Nanobody substitutions against a Rhizobiaceae DUF2188 domain-containing protein

Target, a DUF2188 domain-containing protein from Rhizobiaceae: MTWQIVLNDGSRHEVSGDIHFESVRGSKRICPSPIAASGDILVRAVEQHDIVLESPHGHHYKAAVEMVDGKWRVVGL

Starting nanobody, numbered sequentially rather than by an antibody scheme: DVQLVESGGGSVQAGGSLRLSCAASGRPSSIYLMAWFRQAPGKEREFVVAINWNGRYQSYADSVKGRFTISVDNAKDTVYLQMNSLKPEDTAVYYCAAVIRIPGGGRYKTYWGLGTQVTVSS

Predicted structure:
Amino acid sequence: MTWQIVLNDGSRHEVSGDIHFESVRGSKRICPSPIAASGDILVRAVEQHDIVLESPHGHHYKAAVEMVDGKWRVVGL
Amino acid sequence: DVQLVESGGGSVQAGGSLRLSCAASGRPSSIYLMAWFRQAPGKEREFVVAINWNGRYQSYADSVKGRFTISVDNAKDTVYLQMNSLKPEDTAVYYCAAVIRIPGGGRYKTYWGLGTQVTVSS
């Protein structure tokens, strides 16, 4: 089962990683989680900032991609 | 706006080294990260390396790890790509890209250089 980055143009791109969640005021959102994907997709995601991370089951999460400590990660918005 | 000028490309024999430079101007203080991409004839553009503008963190494509080294000189607003142990497969146009932060809400924009040719002969 794979996660997808969904960009503003509607394109979907495979992402691997161990996605973690936390509860914030009764809502679920993504904790900073390391990911791997094609480098050009990661750079495009940083440019776009507000991306959608789609779970293997089709659930959508507002997220952003960053590079910190030499690692790419997603964070919840 | 940010302008990027690449230099340092050229021809070298396999096993040789080249050093690419990418000088940024315009709004270099807004840069979040810099990256190098490359495109060989008949192939899609591929990621080579990215570096945070503070120079502390880098991410390399597997195909270049151990051979290529990126660094940044913030005083000159320039990134460098040292390419060692070059192979014919490294032949491509190398493009510098800068991802800059746009004030007011976490937006970013990517600017691209015109590219510099690297040719590695066997």

Every structure and outcome here is a computed prediction, and none rests on a binding measurement.

1. The first mutant is p.Tyr32Leu/p.Leu33Pro/p.Ala50Val, in the nanobody's CDR1 and CDR2. The starting design has no reliable docking pose, so the old residues have no assignable contacts. The calculation disfavors this mutant, which also lacks a reliable pose.

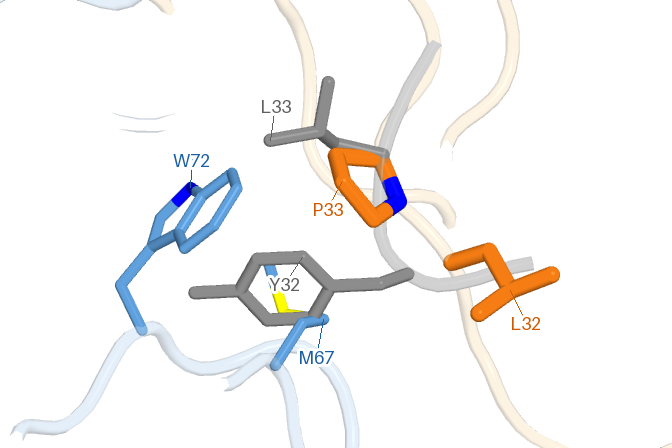
p.Tyr32Leu/p.Leu33Pro near target Met67 and Trp72, with the old binder overlaid on the new pose, old side chains in gray, new ones in orange and target residues in blue. These views use one predicted model apiece and draw its polar contacts as dashes; the text counts only contacts that most of the models share.

2. p.Tyr32Trp/p.Tyr108Leu enlarges a CDR1 ring and removes one from CDR3, again at positions without known partners. The pair is disfavored, and docking stays too uncertain to say why.

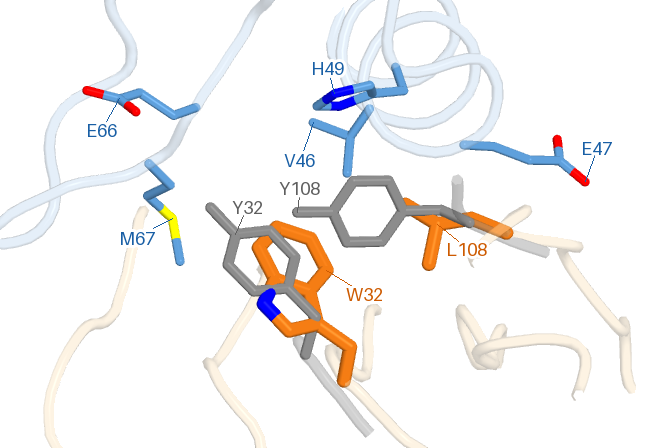
p.Tyr32Trp/p.Tyr108Leu with target Val46, Glu47, His49, Glu66 and Met67.

3. p.Tyr32Trp/p.Gly106Pro/p.Tyr108Phe keeps both positions aromatic and replaces a flexible CDR3 glycine with proline, with no established contacts at stake. This too is disfavored, and no dependable interface appears.

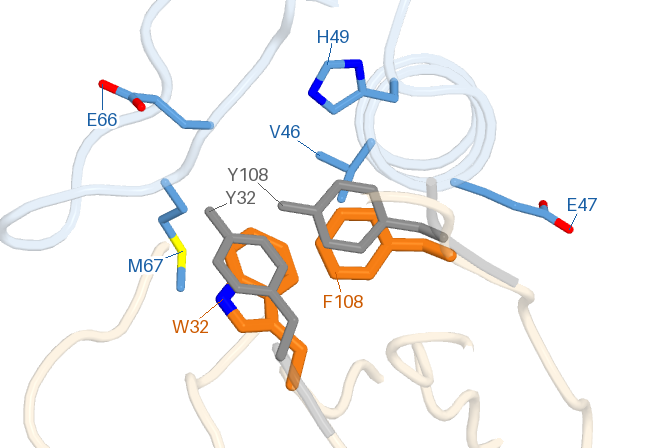
p.Tyr32Trp/p.Tyr108Phe with target Val46, Glu47, His49, Glu66 and Met67.

4. p.Tyr32His/p.Ala50Gly/p.Thr110Asp shrinks two side chains and adds an acid to CDR3, all at unplaced residues. The calculation prefers the starting design, and the mutant's position on the target remains unresolved.

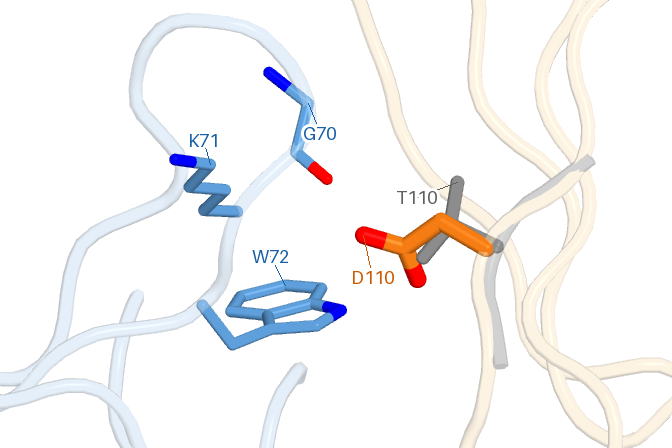
p.Thr110Asp near target Gly70, Lys71 and Trp72, with the old binder overlaid on the new pose.

5. p.Leu33Lys/p.Gly106Leu/p.Thr110Asp introduces two charges and a hydrophobic side chain where no contacts are known. It is disfavored, with no trustworthy pose to explain the result.

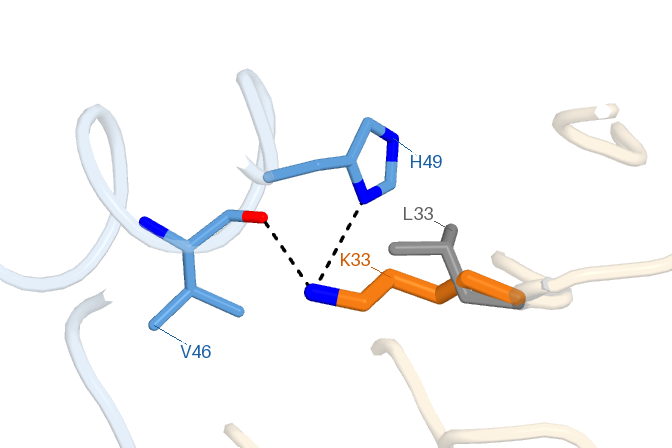
p.Leu33Lys near target Val46 and His49, with the old binder overlaid on the new pose.

6. p.Tyr32Glu/p.Ala50Thr/p.Thr110Asn puts a polar residue in each CDR, replacing residues whose partners are undefined. The calculation disfavors the set. Docking is still uncertain, so the starting design remains the best design so far.

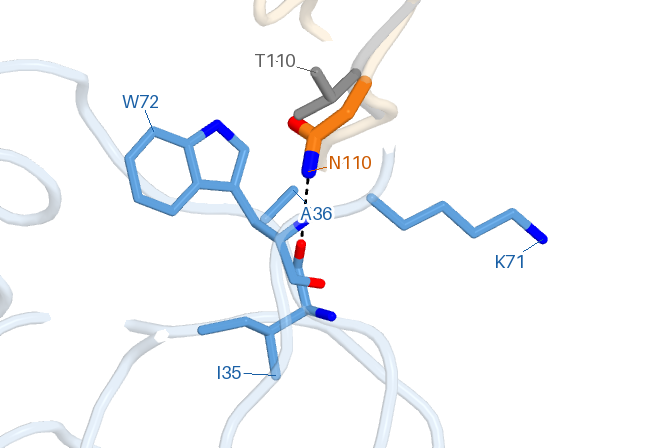
p.Thr110Asn near target Ile35, Ala36, Lys71 and Trp72, with the old binder overlaid on the new pose.

7. p.Asn52Glu/p.Gln58Ala replaces two CDR2 amides, neither with an assignable contact. It is strongly favored and becomes the best design so far. A credible pose now appears, in which Glu52 lies against target Met67 and Val68 and hydrogen-bonds to the backbone of target Asp69, while Ala58 just grazes target Gly70. Glutamate reaches farther than asparagine, which may let it anchor this strand and loop despite the nearby negative charge of Asp69. Removing Gln58 could also matter, and the two effects cannot be separated.

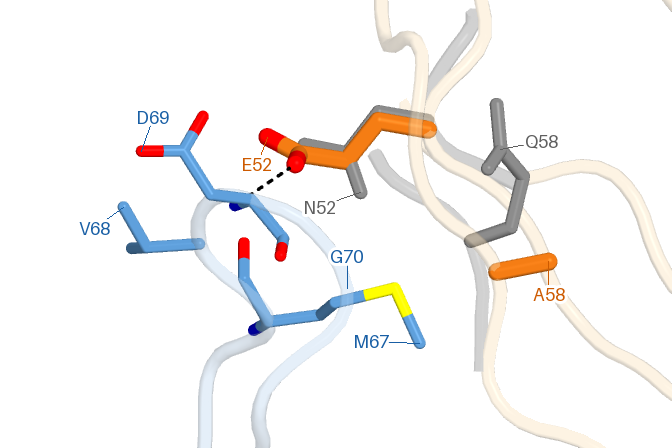
p.Asn52Glu/p.Gln58Ala with target Met67, Val68, Asp69 and Gly70.

8. p.Tyr32Arg/p.Leu33Phe alters CDR1, where Tyr32 rests on target Val46 and hydrogen-bonds to the target's Met67 backbone, and Leu33 contacts target Val46, Met67 and Trp72. The calculation strongly disfavors it. The reliable pose is lost, perhaps because this hydrophobic patch accommodates a charge or a bulkier ring poorly.

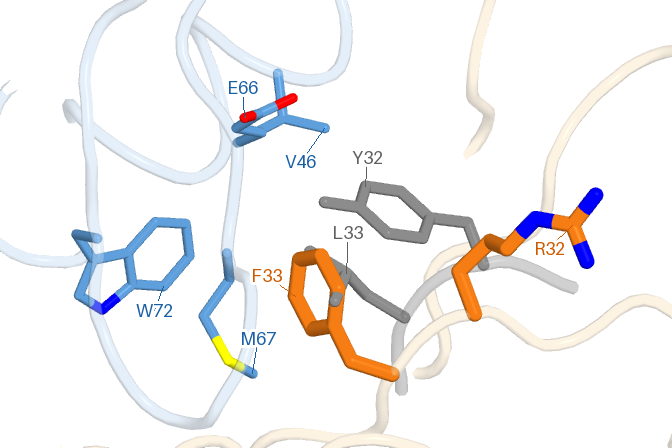
p.Tyr32Arg/p.Leu33Phe with target Val46, Glu66, Met67 and Trp72.

9. p.Gly106Arg/p.Tyr108Phe changes CDR3, where Gly106 has no persistent contact and Tyr108 sits against target Glu47 and His49. The calculation has no real preference, so mutant 7 stays the best design so far. Arg106 lies along target His49 and forms a salt bridge with target Asp50, while Phe108 contacts target Val46 and Glu47. Either the bridge is worth little, or the change at 108 offsets it.

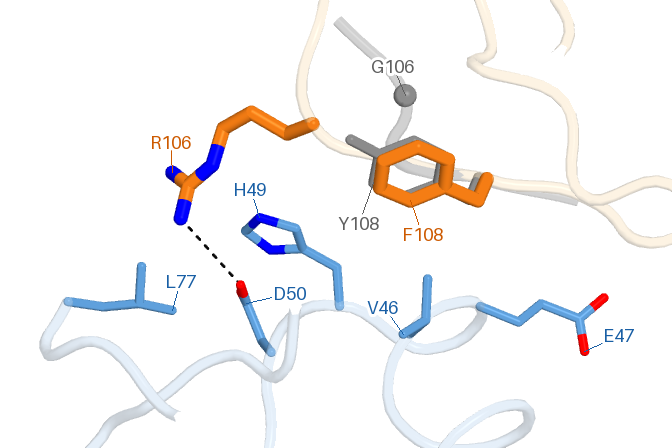
p.Gly106Arg/p.Tyr108Phe with target Val46, Glu47, His49, Asp50 and Leu77.

10. p.Ile51Phe/p.Val99Ile enlarges two marginal residues: Ile51 in CDR2 brushes target Met67, and Val99 in CDR3 brushes target Val43 and Val46. The pair is neither favored nor disfavored and is not kept. Both contacts stay slight, so the extra bulk apparently adds little packing. Nanobody Glu52 gains a hydrogen bond to the target's Gly70 backbone without evident benefit.

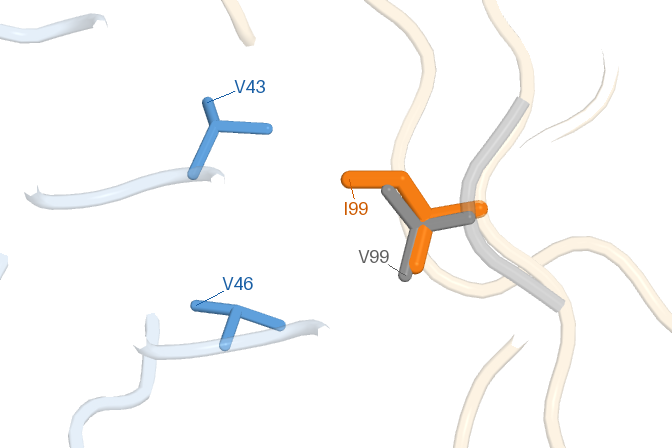
p.Val99Ile with target Val43 and Val46.

11. p.Tyr57Leu/p.Ser59Phe/p.Arg107Phe makes three positions more hydrophobic. In CDR2, Tyr57 leans on target Asp69 and Ser59 both touches and hydrogen-bonds to target Trp72, while Arg107 in CDR3 skims target Glu47 and Gln48. This mutant is heavily disfavored. Leu57 keeps its contact and Phe107 has no lasting one. Phe59 still meets Trp72 but cannot make the hydrogen bond, and nanobody Leu33 and Ala50 lose their packing on that tryptophan. A large ring at 59 may be displacing its neighbors.

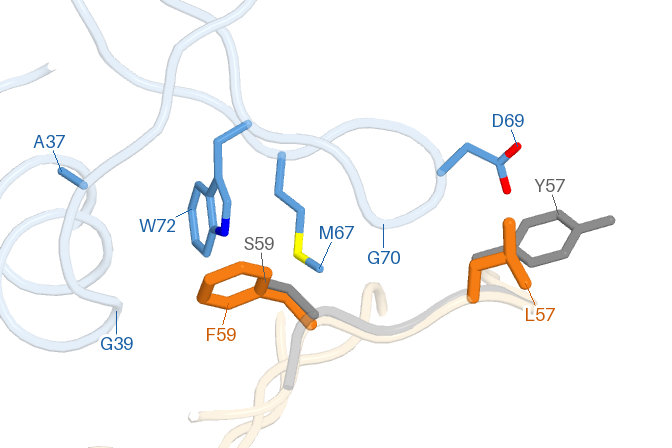
p.Tyr57Leu/p.Ser59Phe with target Ala37, Gly39, Met67, Asp69, Gly70 and Trp72.

12. p.Tyr57Glu/p.Arg107Thr replaces the same tyrosine on target Asp69 and the same arginine near target Glu47 and Gln48. The calculation is indifferent, and mutant 7 stands. Glu57 still lies against Asp69, and Thr107 makes no sustained contact. Both positions seem tolerant, which points to Phe59 as the likelier problem in mutant 11 without proving it.

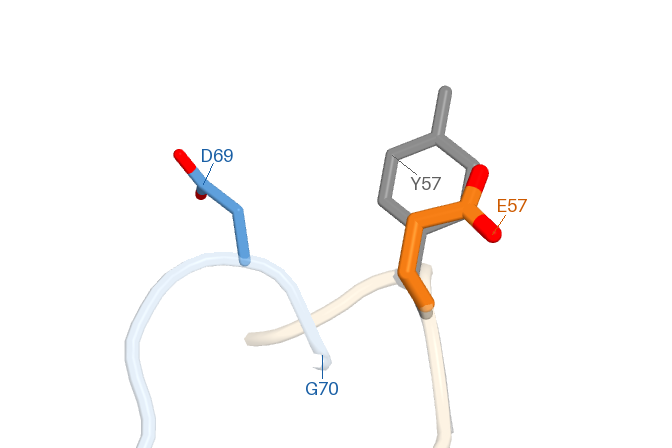
p.Tyr57Glu with target Asp69 and Gly70.

13. p.Leu33Phe/p.Ala50Trp/p.Tyr108Arg changes Leu33, on target Val46, Met67 and Trp72; Ala50, also on Trp72; and Tyr108, on target Glu47 and His49. It is disfavored by a wide margin, and no credible pose survives. Two enlarged side chains beside the same tryptophan could crowd it, though Arg108 may contribute as well.

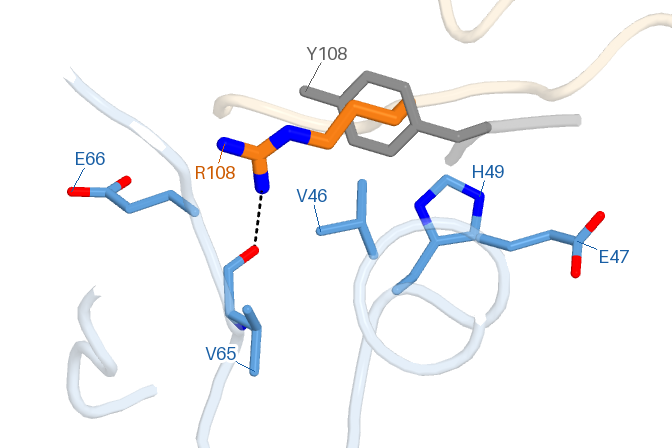
p.Tyr108Arg with target Val46, Glu47, His49, Val65 and Glu66.

14. p.Tyr32Arg/p.Tyr108Leu removes two tyrosines, the first on target Val46 and the Met67 backbone, the second on target Glu47 and His49. The calculation disfavors the change. Leu108 contacts target Val46 and Glu47, but Arg32 finds no stable partner, so losing Tyr32's packing and hydrogen bond is a plausible cost. Mutant 8 shared Arg32 and fared worse, which casts suspicion on its Phe33.

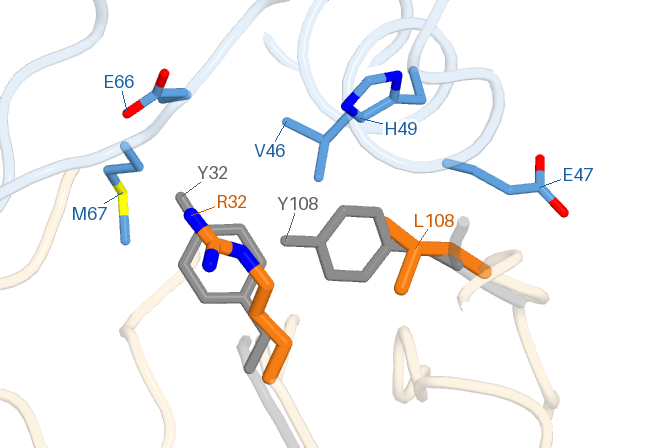
p.Tyr32Arg/p.Tyr108Leu with target Val46, Glu47, His49, Glu66 and Met67.

15. p.Arg101Pro/p.Gly106Arg/p.Arg107Lys reworks CDR3, where Arg101 and Gly106 have no lasting contacts and Arg107 only skims target Glu47 and Gln48. Favored by the calculation, it replaces mutant 7 as the best design so far. Arg106 again lies on target His49 and pairs with target Asp50, Lys107 settles against Gln48, and nanobody Tyr108 gains packing on target Val46. Pro101 makes no steady contact but might stiffen the loop. The same salt bridge brought no net gain in mutant 9, so the credit belongs to the combination.

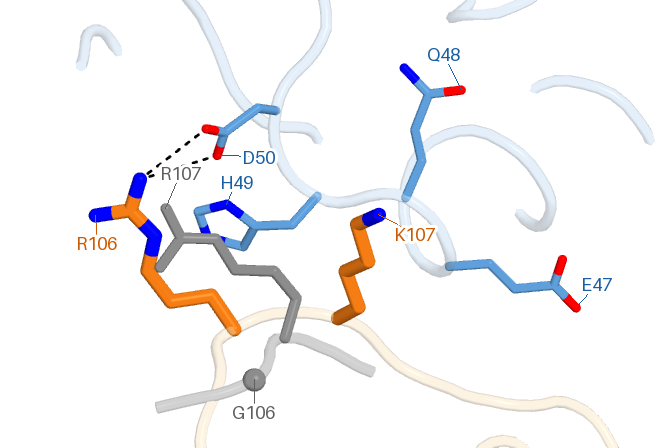
p.Gly106Arg/p.Arg107Lys with target Glu47, Gln48, His49 and Asp50.

16. p.Ser59Asn/p.Val99Phe/p.Tyr108Leu replaces Ser59, hydrogen-bonded to target Trp72; Val99, just reaching target Val43 and Val46; and Tyr108, which packs on target Val46 and Glu47 and shares a backbone hydrogen bond with the latter. The result is strongly disfavored. Asn59 bonds to Trp72 and the target's Gly70 backbone, and Phe99 presses on Val43, but Leu108 retains only Val46. Elsewhere, nanobody Arg45 gains a salt bridge to target Asp40 and nanobody Ala50 packs on target Met67. However, nanobody Tyr32, Leu33 and Phe37 lose their packing on target Val46, Trp72 and Asp40, respectively. The binder seems to shift, and the new contacts do not compensate.

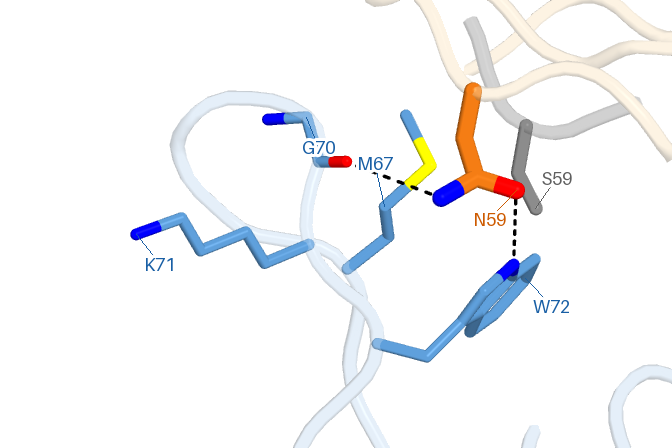
p.Ser59Asn with target Met67, Gly70, Lys71 and Trp72.

17. p.Leu33Phe/p.Ala50Ile/p.Thr110Ser changes Leu33, which packs on target Met67 and Trp72; Ala50, which now just grazes them; and Thr110, which hydrogen-bonds to target Glu47. The calculation disfavors it sharply. Phe33 and Ile50 both pack on Met67 and Trp72, Phe33 also reaches target Val43, and Ser110 bonds to Glu47 through side chain and backbone. Nanobody Phe37 gains target Gly39, yet Ser59 loses Trp72 and Arg106 loses its bridge to target Asp50. Extra bulk in the center probably pries the edges of the interface away.

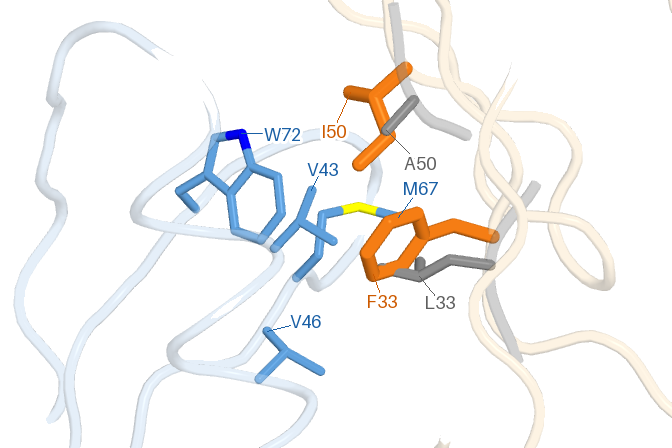
p.Leu33Phe/p.Ala50Ile with target Val43, Val46, Met67 and Trp72.

18. p.Leu33Met/p.Tyr108Trp swaps the leucine on target Met67 and Trp72 and the tyrosine on target Val46 and Glu47. This pair is strongly disfavored. Met33 keeps both partners and adds Val46. Trp108 keeps the backbone bond to Glu47 but packs on target His49 instead, and nanobody Arg106 gains a backbone hydrogen bond to His49. These contacts do not readily explain so large a drop.

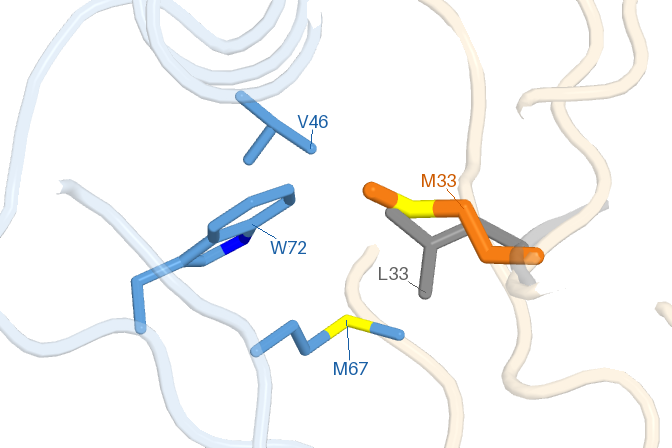
p.Leu33Met with target Val46, Met67 and Trp72.

The best design overall is mutant 15, which carries p.Asn52Glu/p.Gln58Ala/p.Arg101Pro/p.Gly106Arg/p.Arg107Lys. It has a confidently predicted interface and is strongly favored over the start.

Final nanobody: DVQLVESGGGSVQAGGSLRLSCAASGRPSSIYLMAWFRQAPGKEREFVVAIEWNGRYASYADSVKGRFTISVDNAKDTVYLQMNSLKPEDTAVYYCAAVIPIPGGRKYKTYWGLGTQVTVSS

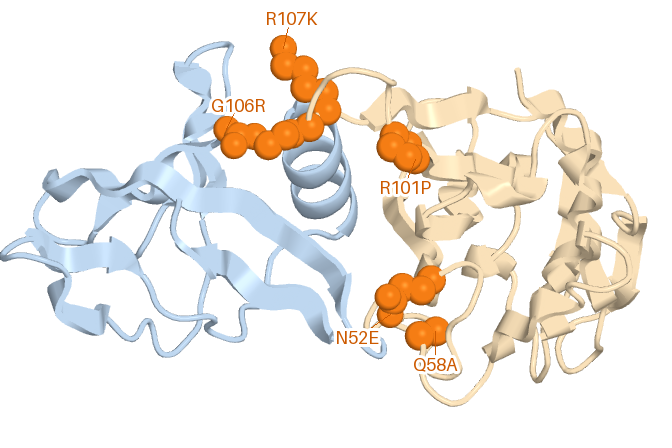
The whole final complex, with the target in pale blue, the nanobody in pale orange and side chains that differ from the start as orange spheres.

Against this target, the predictions favor a closely fitted hydrophobic center. Binder Tyr32 covers target Val46 and bonds to the Met67 backbone, and binder Leu33 fits against target Met67 and Trp72. Framework Phe37 and Phe47, never varied, cover helical target residues Gly39, Asp40 and Val43.

On one side, the predictions favor binder Glu52, together with Ala58, reaching the target's Asp69 backbone, and a small hydrogen-bonding Ser59 beside target Trp72. On the other, they favor an aromatic residue at binder 108 and Thr110 at target Glu47, plus Arg106 and Lys107, introduced with Pro101, at target Gln48, His49 and Asp50.

The predictions argue against replacing binder Tyr32 or Leu33, adding bulk at binder 50 or 59, and placing leucine, arginine or tryptophan at 108, although each was tested only alongside other substitutions. Around target Trp72 in particular, they favor keeping the existing fit over adding contacts with larger side chains.